# Side-chain replacements in a nanobody against a Pseudomonas Rid family hydrolase

This site on a Pseudomonas Rid family hydrolase posed a mixed chemical problem: a nanobody had to cover exposed hydrophobic side chains while accommodating charged neighbours. All structures and binding effects described here were predicted by a model, not measured.

Target sequence: MSIGKCLSHIVVNKGTAYLTGQAPVDRDQGICGRARQVLALIGELLRSADTCEANINFAQLWLKHVVRDFLAMNSVWEEWISHESLPARATVEANLAADSILVDIALQAAID

Starting nanobody: QVQLQESGGGLVQAGGSLRLSCAASGSISSDAFVGWYRQAPGKQRELVAVIFGGRTDYADSVKGRFTISRDNAKNTVYLQMDSLRPEDTAVYYCNAVRPTYSEPGYWGQGTQVTVSS

Predicted complex (target, then binder):
């Protein structure tokens, strides 16, 4: 399935959904509000692929300012994620695709 | 399991200084984020300072007045608070989280700081 001209938001292959990186739409919020937006978008995509956050296998998190923002972002993540099925996760500092982006998250999930 | 113990709080006049300590009962890796938070009555807990390795960051409300530092030999993180204001009155907590491990974060019990006008 293709959305737009250069990527799909979700690719399903062999029972796994691969989600494109998600960044917040409203970028006038602090890191917690941004993280909640990103996770809400991810939740919508997971449900559209008939899966949920409990089935996440791997998540890649990018932060523009890891020292400043990691603790707050991590608290939002911990409130959101299933604690009975914790995914593998990597968090790194990077310049992101636009100067206004503070957090971007891509992940893959199993489809039951 | 590592426990954190905050100390150094107390009553101080506006303009004064305090140094808070966050001492761990076990080893805290140098690759952990260690943050100082504060929570005033009826308010949400807010991050005021963070240290990770040799890097630090601060909330705008405390920049220039508060300094976070680490003494690896003592396994302790400090918060030096200068030019204190009544709005700095809160219970101060430290927390440590490792970004690369599936471990819960560690919280201390808190230490009260009261700044009188």
């Amino acid at each position: 399935m293709s959305i737009g001209k250069c990527l799909s938001h979700i690719v399903v292959n062999k029972g796994t959904a691969y989600l494109t990186g998600q960044a917040p739409v409203d970028r006038d919020q602090g890191i917690c509000g941004r993280a909640r937006q990103v996770l809400a978008l991810i939740g919508e995509l997971l449900r559209s692929a008939d899966t949920c956050e409990a089935n996440i296998n791997f998540a890649q998190l990018w932060l523009k300012h890891v020292v400043r923002d990691f603790l707050a972002m991590n608290s939002v993540w911990e409130e959101w994620i299933s604690h009975e099925s914790l995914p593998a996760r990597a968090t790194v500092e990077a310049n992101l695709a636009a100067d206004s982006i503070l957090v971007d998250i891509a992940l893959q999930a199993a489809i039951d | 399991q590592v426990q954190l113990q905050e100390s150094g709080g107390g009553l101080v006049q506006a303009g004064g200084s305090l140094r808070l300590s966050c001492a761990a009962s076990g080893s805290i890796s140098s690759d952990a984020f260690v943050g100082w938070y504060r929570q005033a009555p009826g308010k949400q807990r807010e991050l005021v300072a963070v240290i990770f390795g040799g890097r630090t960051d601060y909330a705008d409300s405390v920049k220039g007045r508060f300094t976070i530092s680490r003494d690896n030999a003592k396994n302790t993180v400090y918060l030096q608070m200068d030019s204190l204001r009544p709005e700095d009155t809160a219970v101060y907590y430290c927390n440590a989280v490792r970004p690369t491990y599936s471990e819960p974060g560690y919280w201390g019990q808190g230490t009260q700081v009261t700044v009188s006008s």

The target presented Val66, Val67, Arg68, Phe70, Leu71 and Glu78 on a helical surface, with Thr91 and Glu93 on a strand. The binder met it with its three CDR loops and some framework. Numbering ran sequentially along each chain, without an antibody scheme. Each candidate was built on the current lead, initially the starting nanobody.

## Phenylalanine 33 to isoleucine, aspartate 57 to histidine

Binder Phe33 (CDR1) lay against target Val66, Val67, Phe70 and Leu71, and Asp57 (CDR2) against target Arg68. According to the model, the pair likely diminished binding. The candidate could not be placed reliably, leaving the cause unresolved, and was dropped.

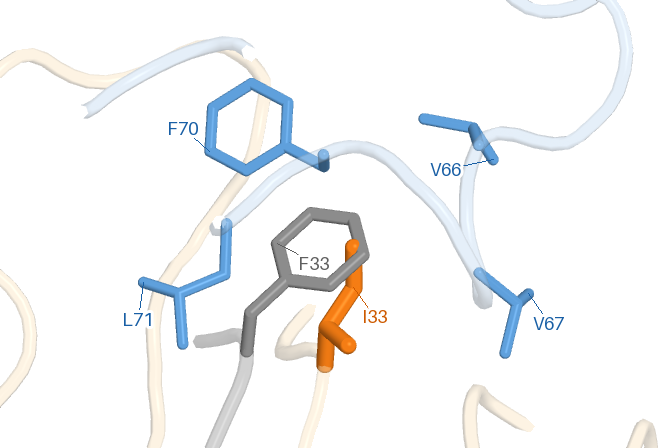
Phenylalanine 33 to isoleucine (old side chain gray, new orange), with target Val66, Val67, Phe70 and Leu71 in blue. These views use one predicted model apiece and draw its polar contacts as dashes; a bond that most other predictions lack is treated as absent in the text.

## Arginine 55 to glutamine, valine 97 to isoleucine

Binder Arg55 (CDR2) touched target Val67 and formed a salt bridge with Glu93; binder Val97 (CDR3) met target Phe70 and Leu71. The replacements weakened predicted binding and were discarded. The new geometry was uncertain, but neutral glutamine cannot form a salt bridge, and isoleucine may have crowded the helix.

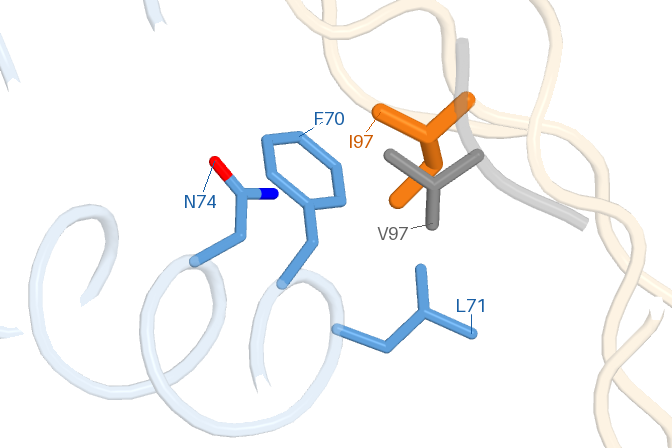
Valine 97 to isoleucine beside target Phe70, Leu71 and Asn74.

## Phenylalanine 33 to methionine, arginine 55 to isoleucine

These replacements removed the binder's ring over the hydrophobic patch and its charge opposite target Glu93. Compared with the current lead, the candidate showed a large loss of computed affinity and was dropped. No dependable structure emerged, and either removal could have contributed.

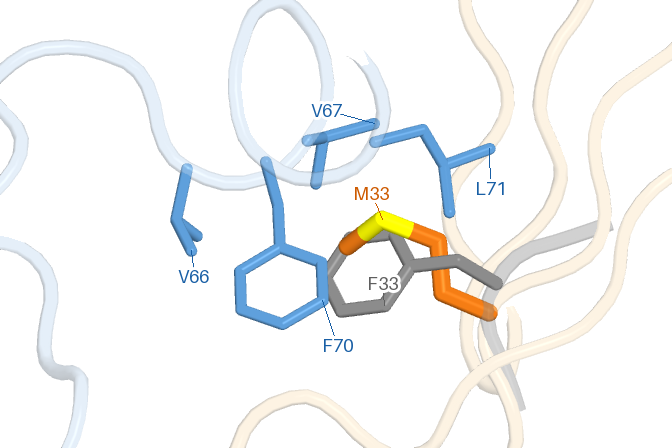
Phenylalanine 33 to methionine beside target Val66, Val67, Phe70 and Leu71.

## Asparagine 95 to glycine, valine 97 to phenylalanine

In CDR3, Asn95 grazed target Leu71, while Val97 rested on target Phe70 and Leu71. In predicted binding, the advantage went to the current lead. The candidate's placement was unclear; the ring may have been too bulky, or glycine may have loosened the loop's base.

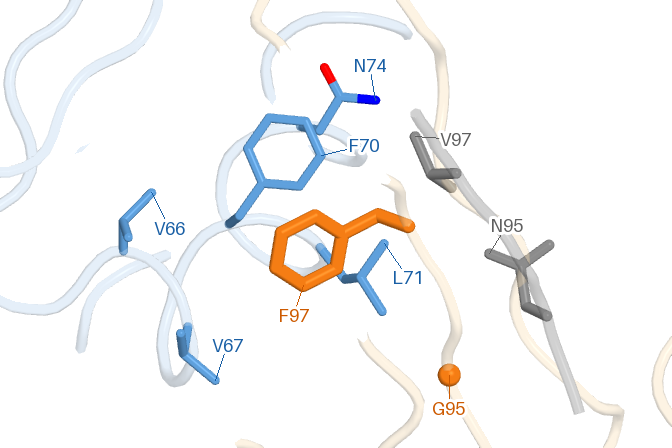
Asparagine 95 to glycine and valine 97 to phenylalanine near target Phe70 and Leu71.

## Phenylalanine 52 to arginine, threonine 56 to serine

In CDR2, Phe52 leaned on target Val67, which Thr56 only brushed. Modelled affinity probably stayed level with the current lead, which was retained. Arg52 skimmed target Val66 and Val67, and Ser56 still brushed Val67, suggesting that this ring was dispensable.

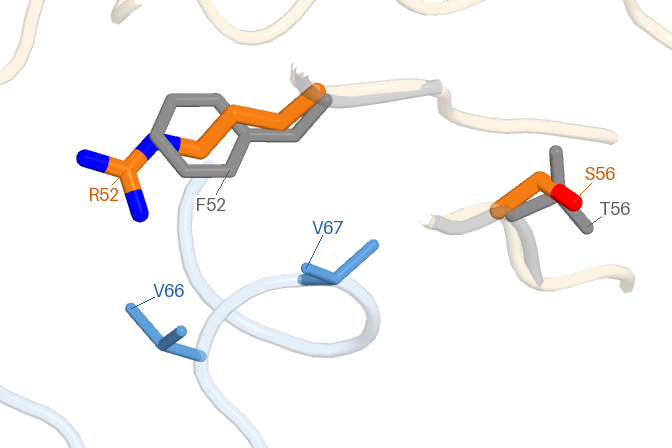
Phenylalanine 52 to arginine and threonine 56 to serine beside target Val66 and Val67.

## Arginine 55 to leucine, threonine 56 to valine

Binder Arg55 paired with target Glu93, and both original residues bordered target Val67. The model indicated that the replacements likely reduced binding, so neither was kept. New contacts were uncertain, but extra hydrophobic surface apparently could not substitute for the charge pair.

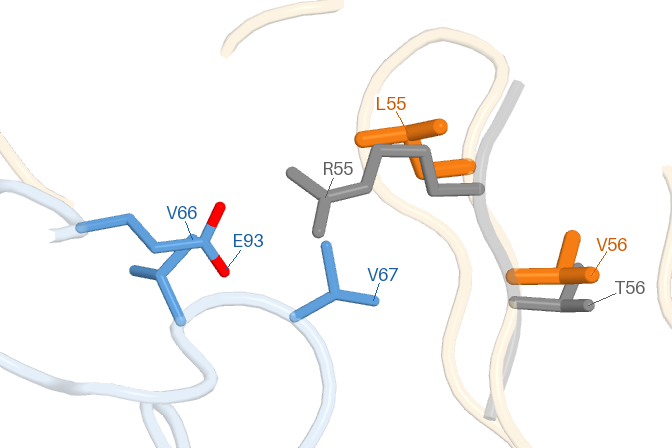
Arginine 55 to leucine and threonine 56 to valine near target Val66, Val67 and Glu93.

## Threonine 100 to arginine, glutamate 103 to serine

Neither original CDR3 residue touched the target consistently. The pair improved predicted binding, and this candidate became the current lead. Arg100 found no lasting partner, while Ser103 lightly touched target Glu78. Removing a negative charge near that glutamate may have relieved repulsion, although neither replacement was tested alone.

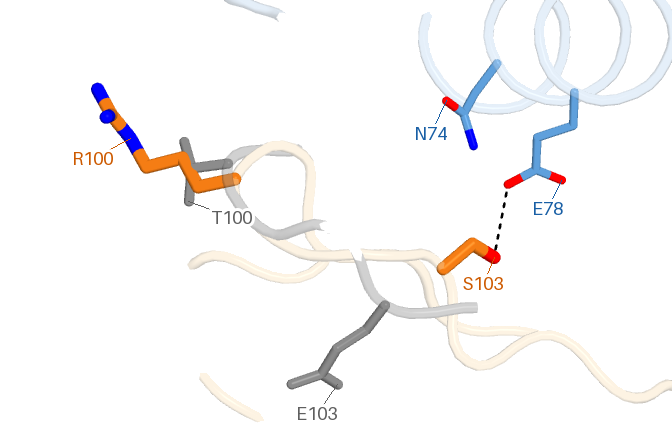
Threonine 100 to arginine and glutamate 103 to serine, with target Asn74 and Glu78.

## Valine 50 to leucine

Binder Val50 (CDR2) sat against target Val67 and Leu71. Relative to the current lead, the leucine candidate showed a large loss of predicted affinity and was rejected. It had no trustworthy placement, perhaps because the longer side chain overfilled a tight space.

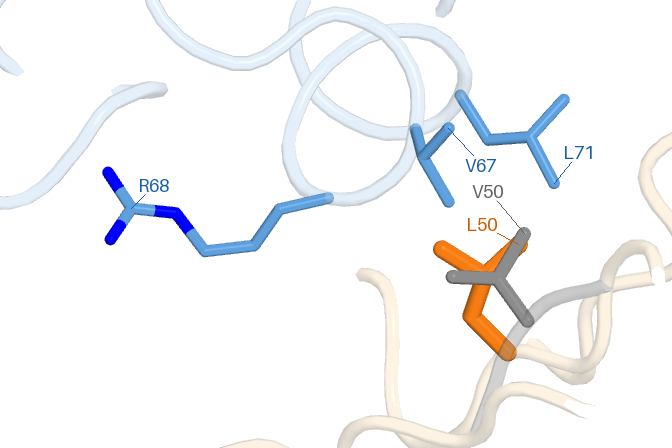
Valine 50 to leucine beside target Val67, Arg68 and Leu71.

## Phenylalanine 33 to isoleucine, arginine 55 to lysine

Binder Phe33 covered the hydrophobic patch, and Arg55 reached target Val67 and Glu93. Computed binding favored the current lead by a wide margin. The new contacts were unresolved, but keeping a positive charge at 55 did not suffice in this pairing.

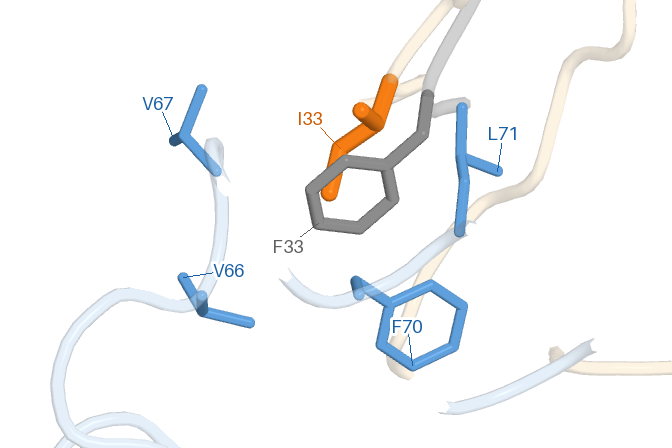
Phenylalanine 33 to isoleucine near target Val66, Val67, Phe70 and Leu71.

## Phenylalanine 33 to isoleucine

Here only the binder's ring over the patch was replaced. Predicted affinity probably sank below that of the current lead, which stayed. No reliable complex emerged; isoleucine plausibly lacked the ring's reach. The steeper loss in the previous candidate suggested that lysine at 55 carried its own cost, perhaps through its shorter reach and different hydrogen bonding.

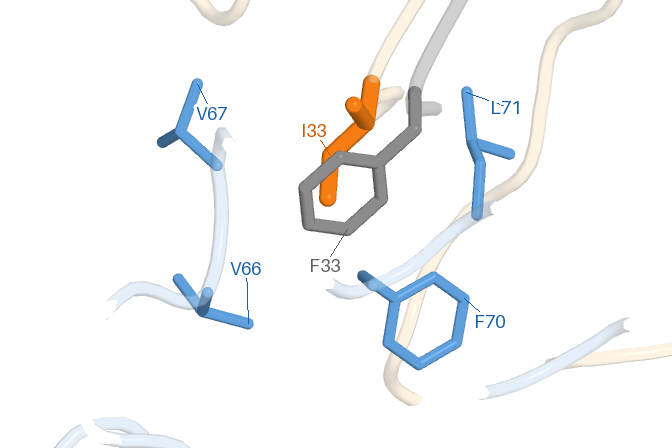
Phenylalanine 33 to isoleucine facing target Val66, Val67, Phe70 and Leu71.

## Phenylalanine 33 to arginine, serine 103 to tyrosine

Binder Phe33 spanned the patch, while Ser103 grazed target Glu78. By the model's account, the replacements likely diminished binding greatly, and both were dropped. Placement was uncertain, but burying a charge among hydrophobic residues was probably costly, and tyrosine may have added crowding.

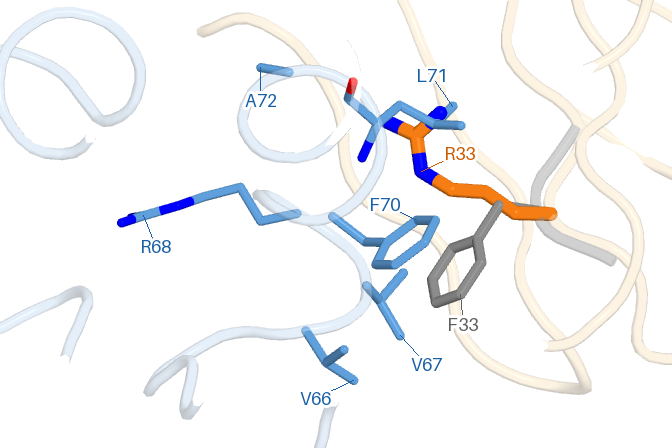
Phenylalanine 33 to arginine, overlaid on the earlier design's pose, near target Val66, Val67, Phe70 and Leu71.

## Phenylalanine 52 to proline, arginine 55 to tyrosine

Both original CDR2 residues contacted target Val67, and Arg55 also paired with target Glu93. The replacements sharply weakened modelled binding and were discarded. No clear arrangement emerged; proline may have distorted the loop, while tyrosine could not preserve the salt bridge.

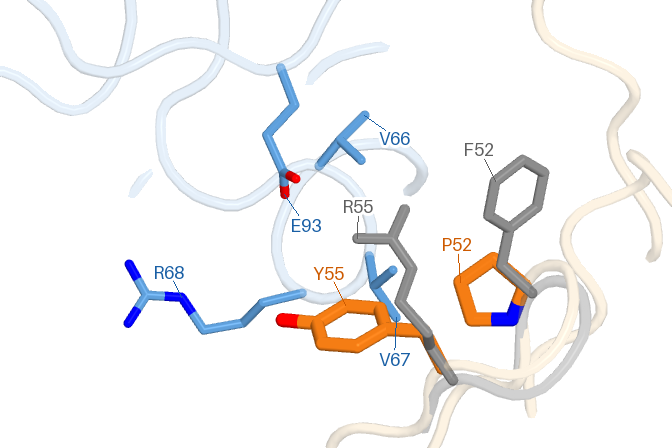
Phenylalanine 52 to proline and arginine 55 to tyrosine, overlaid on the earlier design's pose, near target Val67 and Glu93.

## Proline 99 to leucine

Binder Pro99 (CDR3) rested on target Phe70. Compared with the current lead, the leucine candidate gained predicted affinity and took its place. Leu99 kept that contact and reached target Thr91, probably helping by extending the packing from helix to strand.

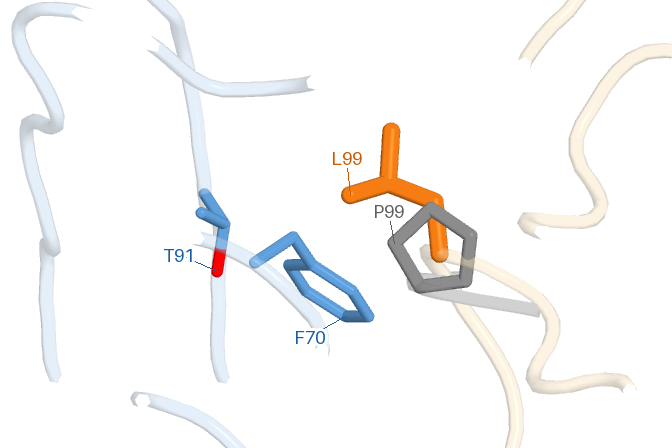
Proline 99 to leucine beside target Phe70 and Thr91.

## Serine 102 to arginine

Binder Ser102 (CDR3) made glancing contact with target Leu86. Predicted binding was a tie, so the current lead stayed. Arg102 touched Leu86 just as lightly, its charge apparently finding no partner.

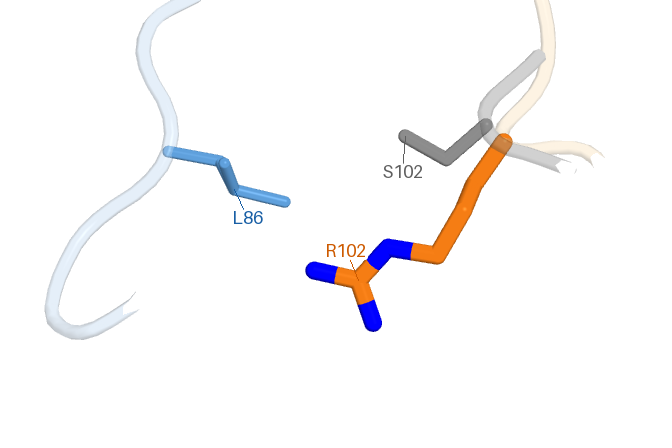
Serine 102 to arginine beside target Leu86.

## Glycine 54 to threonine, tyrosine 101 to glycine

Neither Gly54 (CDR2) nor Tyr101 (CDR3) had a persistent target contact. The candidate's computed affinity probably rose above the current lead's, and both replacements were carried forward. The new residues also lacked steady contacts, but binder Ser103 now hydrogen-bonded to target Glu78 through backbone and side chain. Glycine may have let CDR3 settle closer, though its effect was not separated from threonine's.

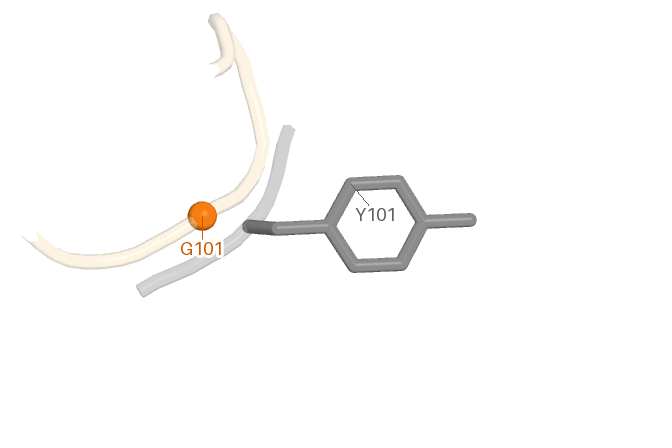
Tyrosine 101 to glycine, with no target residue near enough to draw.

## Phenylalanine 33 to valine

Binder Phe33 still touched target Val66, Val67, Phe70 and Leu71. The model suggested that valine likely diminished binding, and it was not kept. Val33 reached only Phe70 and Leu71. Binder Phe52 picked up target Val66, but framework Leu47 and CDR2 Val50 lost target Leu71, and binder Leu99 lost target Thr91. The smaller side chain seemed to shift the wider interface.

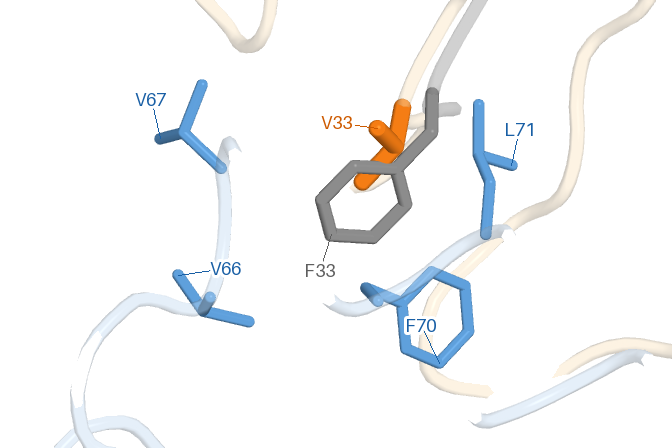
Phenylalanine 33 to valine beside target Val66, Val67, Phe70 and Leu71.

## Phenylalanine 33 to valine, leucine 99 to valine

Binder Phe33 covered the patch, and Leu99 spanned target Phe70 and Thr91. Shrinking both weakened predicted binding, so the current lead remained. Val33 again kept only target Phe70 and Leu71, and Val99 only Phe70. Binder Phe52 gained target Val66, while binder Leu47 and Val50 lost target Leu71. Reduced hydrophobic coverage was the likely cause.

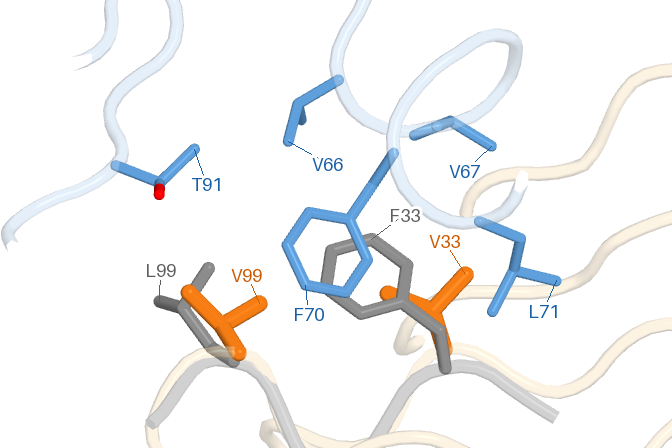
Phenylalanine 33 to valine and leucine 99 to valine near target Val66, Val67, Phe70, Leu71 and Thr91.

## Glycine 105 to serine

Binder Gly105 (CDR3) had no regular target contact. Against the current lead, the candidate showed essentially no change in expected affinity and was not adopted. Ser105 likewise found no partner, consistent with a position outside the interface.

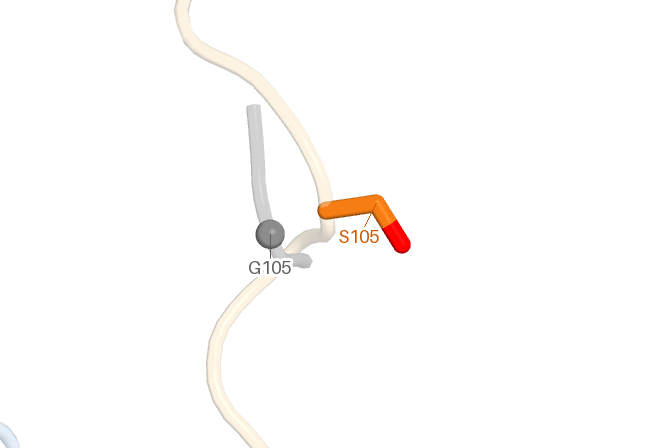
Glycine 105 to serine, with no target residue close enough to show.

## The final design and what the predictions favored

The best design combined glycine 54 to threonine, proline 99 to leucine, threonine 100 to arginine, tyrosine 101 to glycine and glutamate 103 to serine. It was predicted to bind far better than the starting nanobody, with a confidently modelled interface.

Final sequence: QVQLQESGGGLVQAGGSLRLSCAASGSISSDAFVGWYRQAPGKQRELVAVIFGTRTDYADSVKGRFTISRDNAKNTVYLQMDSLRPEDTAVYYCNAVRLRGSSPGYWGQGTQVTVSS

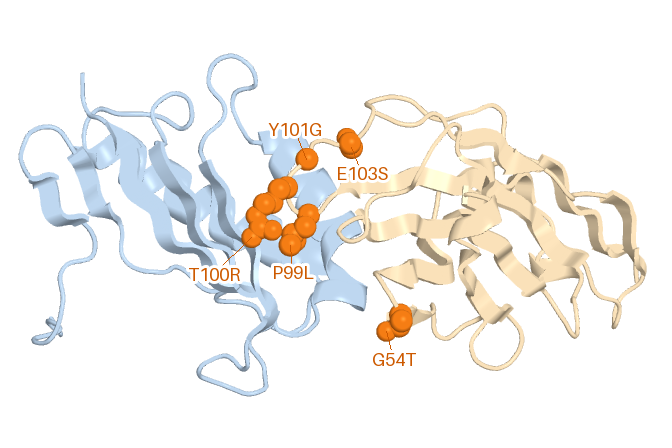
The final complex, with the target pale blue, the binder pale orange and side chains differing from the start as orange spheres.

The predictions favored closely fitted hydrophobic cover over target Val66, Val67, Phe70 and Leu71. In the binder, that meant phenylalanine at 33, compact valine at 50 and probably 97, and leucine at 99 to reach target Thr91. Binder Leu47, Phe52 and Asp57 added contacts, though 52 appeared to tolerate arginine.

At the acidic edges, they favored arginine at 55 opposite target Glu93, although it was never replaced alone, and a small hydrogen-bonding residue at 103 opposite target Glu78, apparently helped by loop changes away from the contact surface. They argued against smaller or charged residues at 33, added bulk at 50 and, less certainly, bulk at 97 or a negative charge at 103.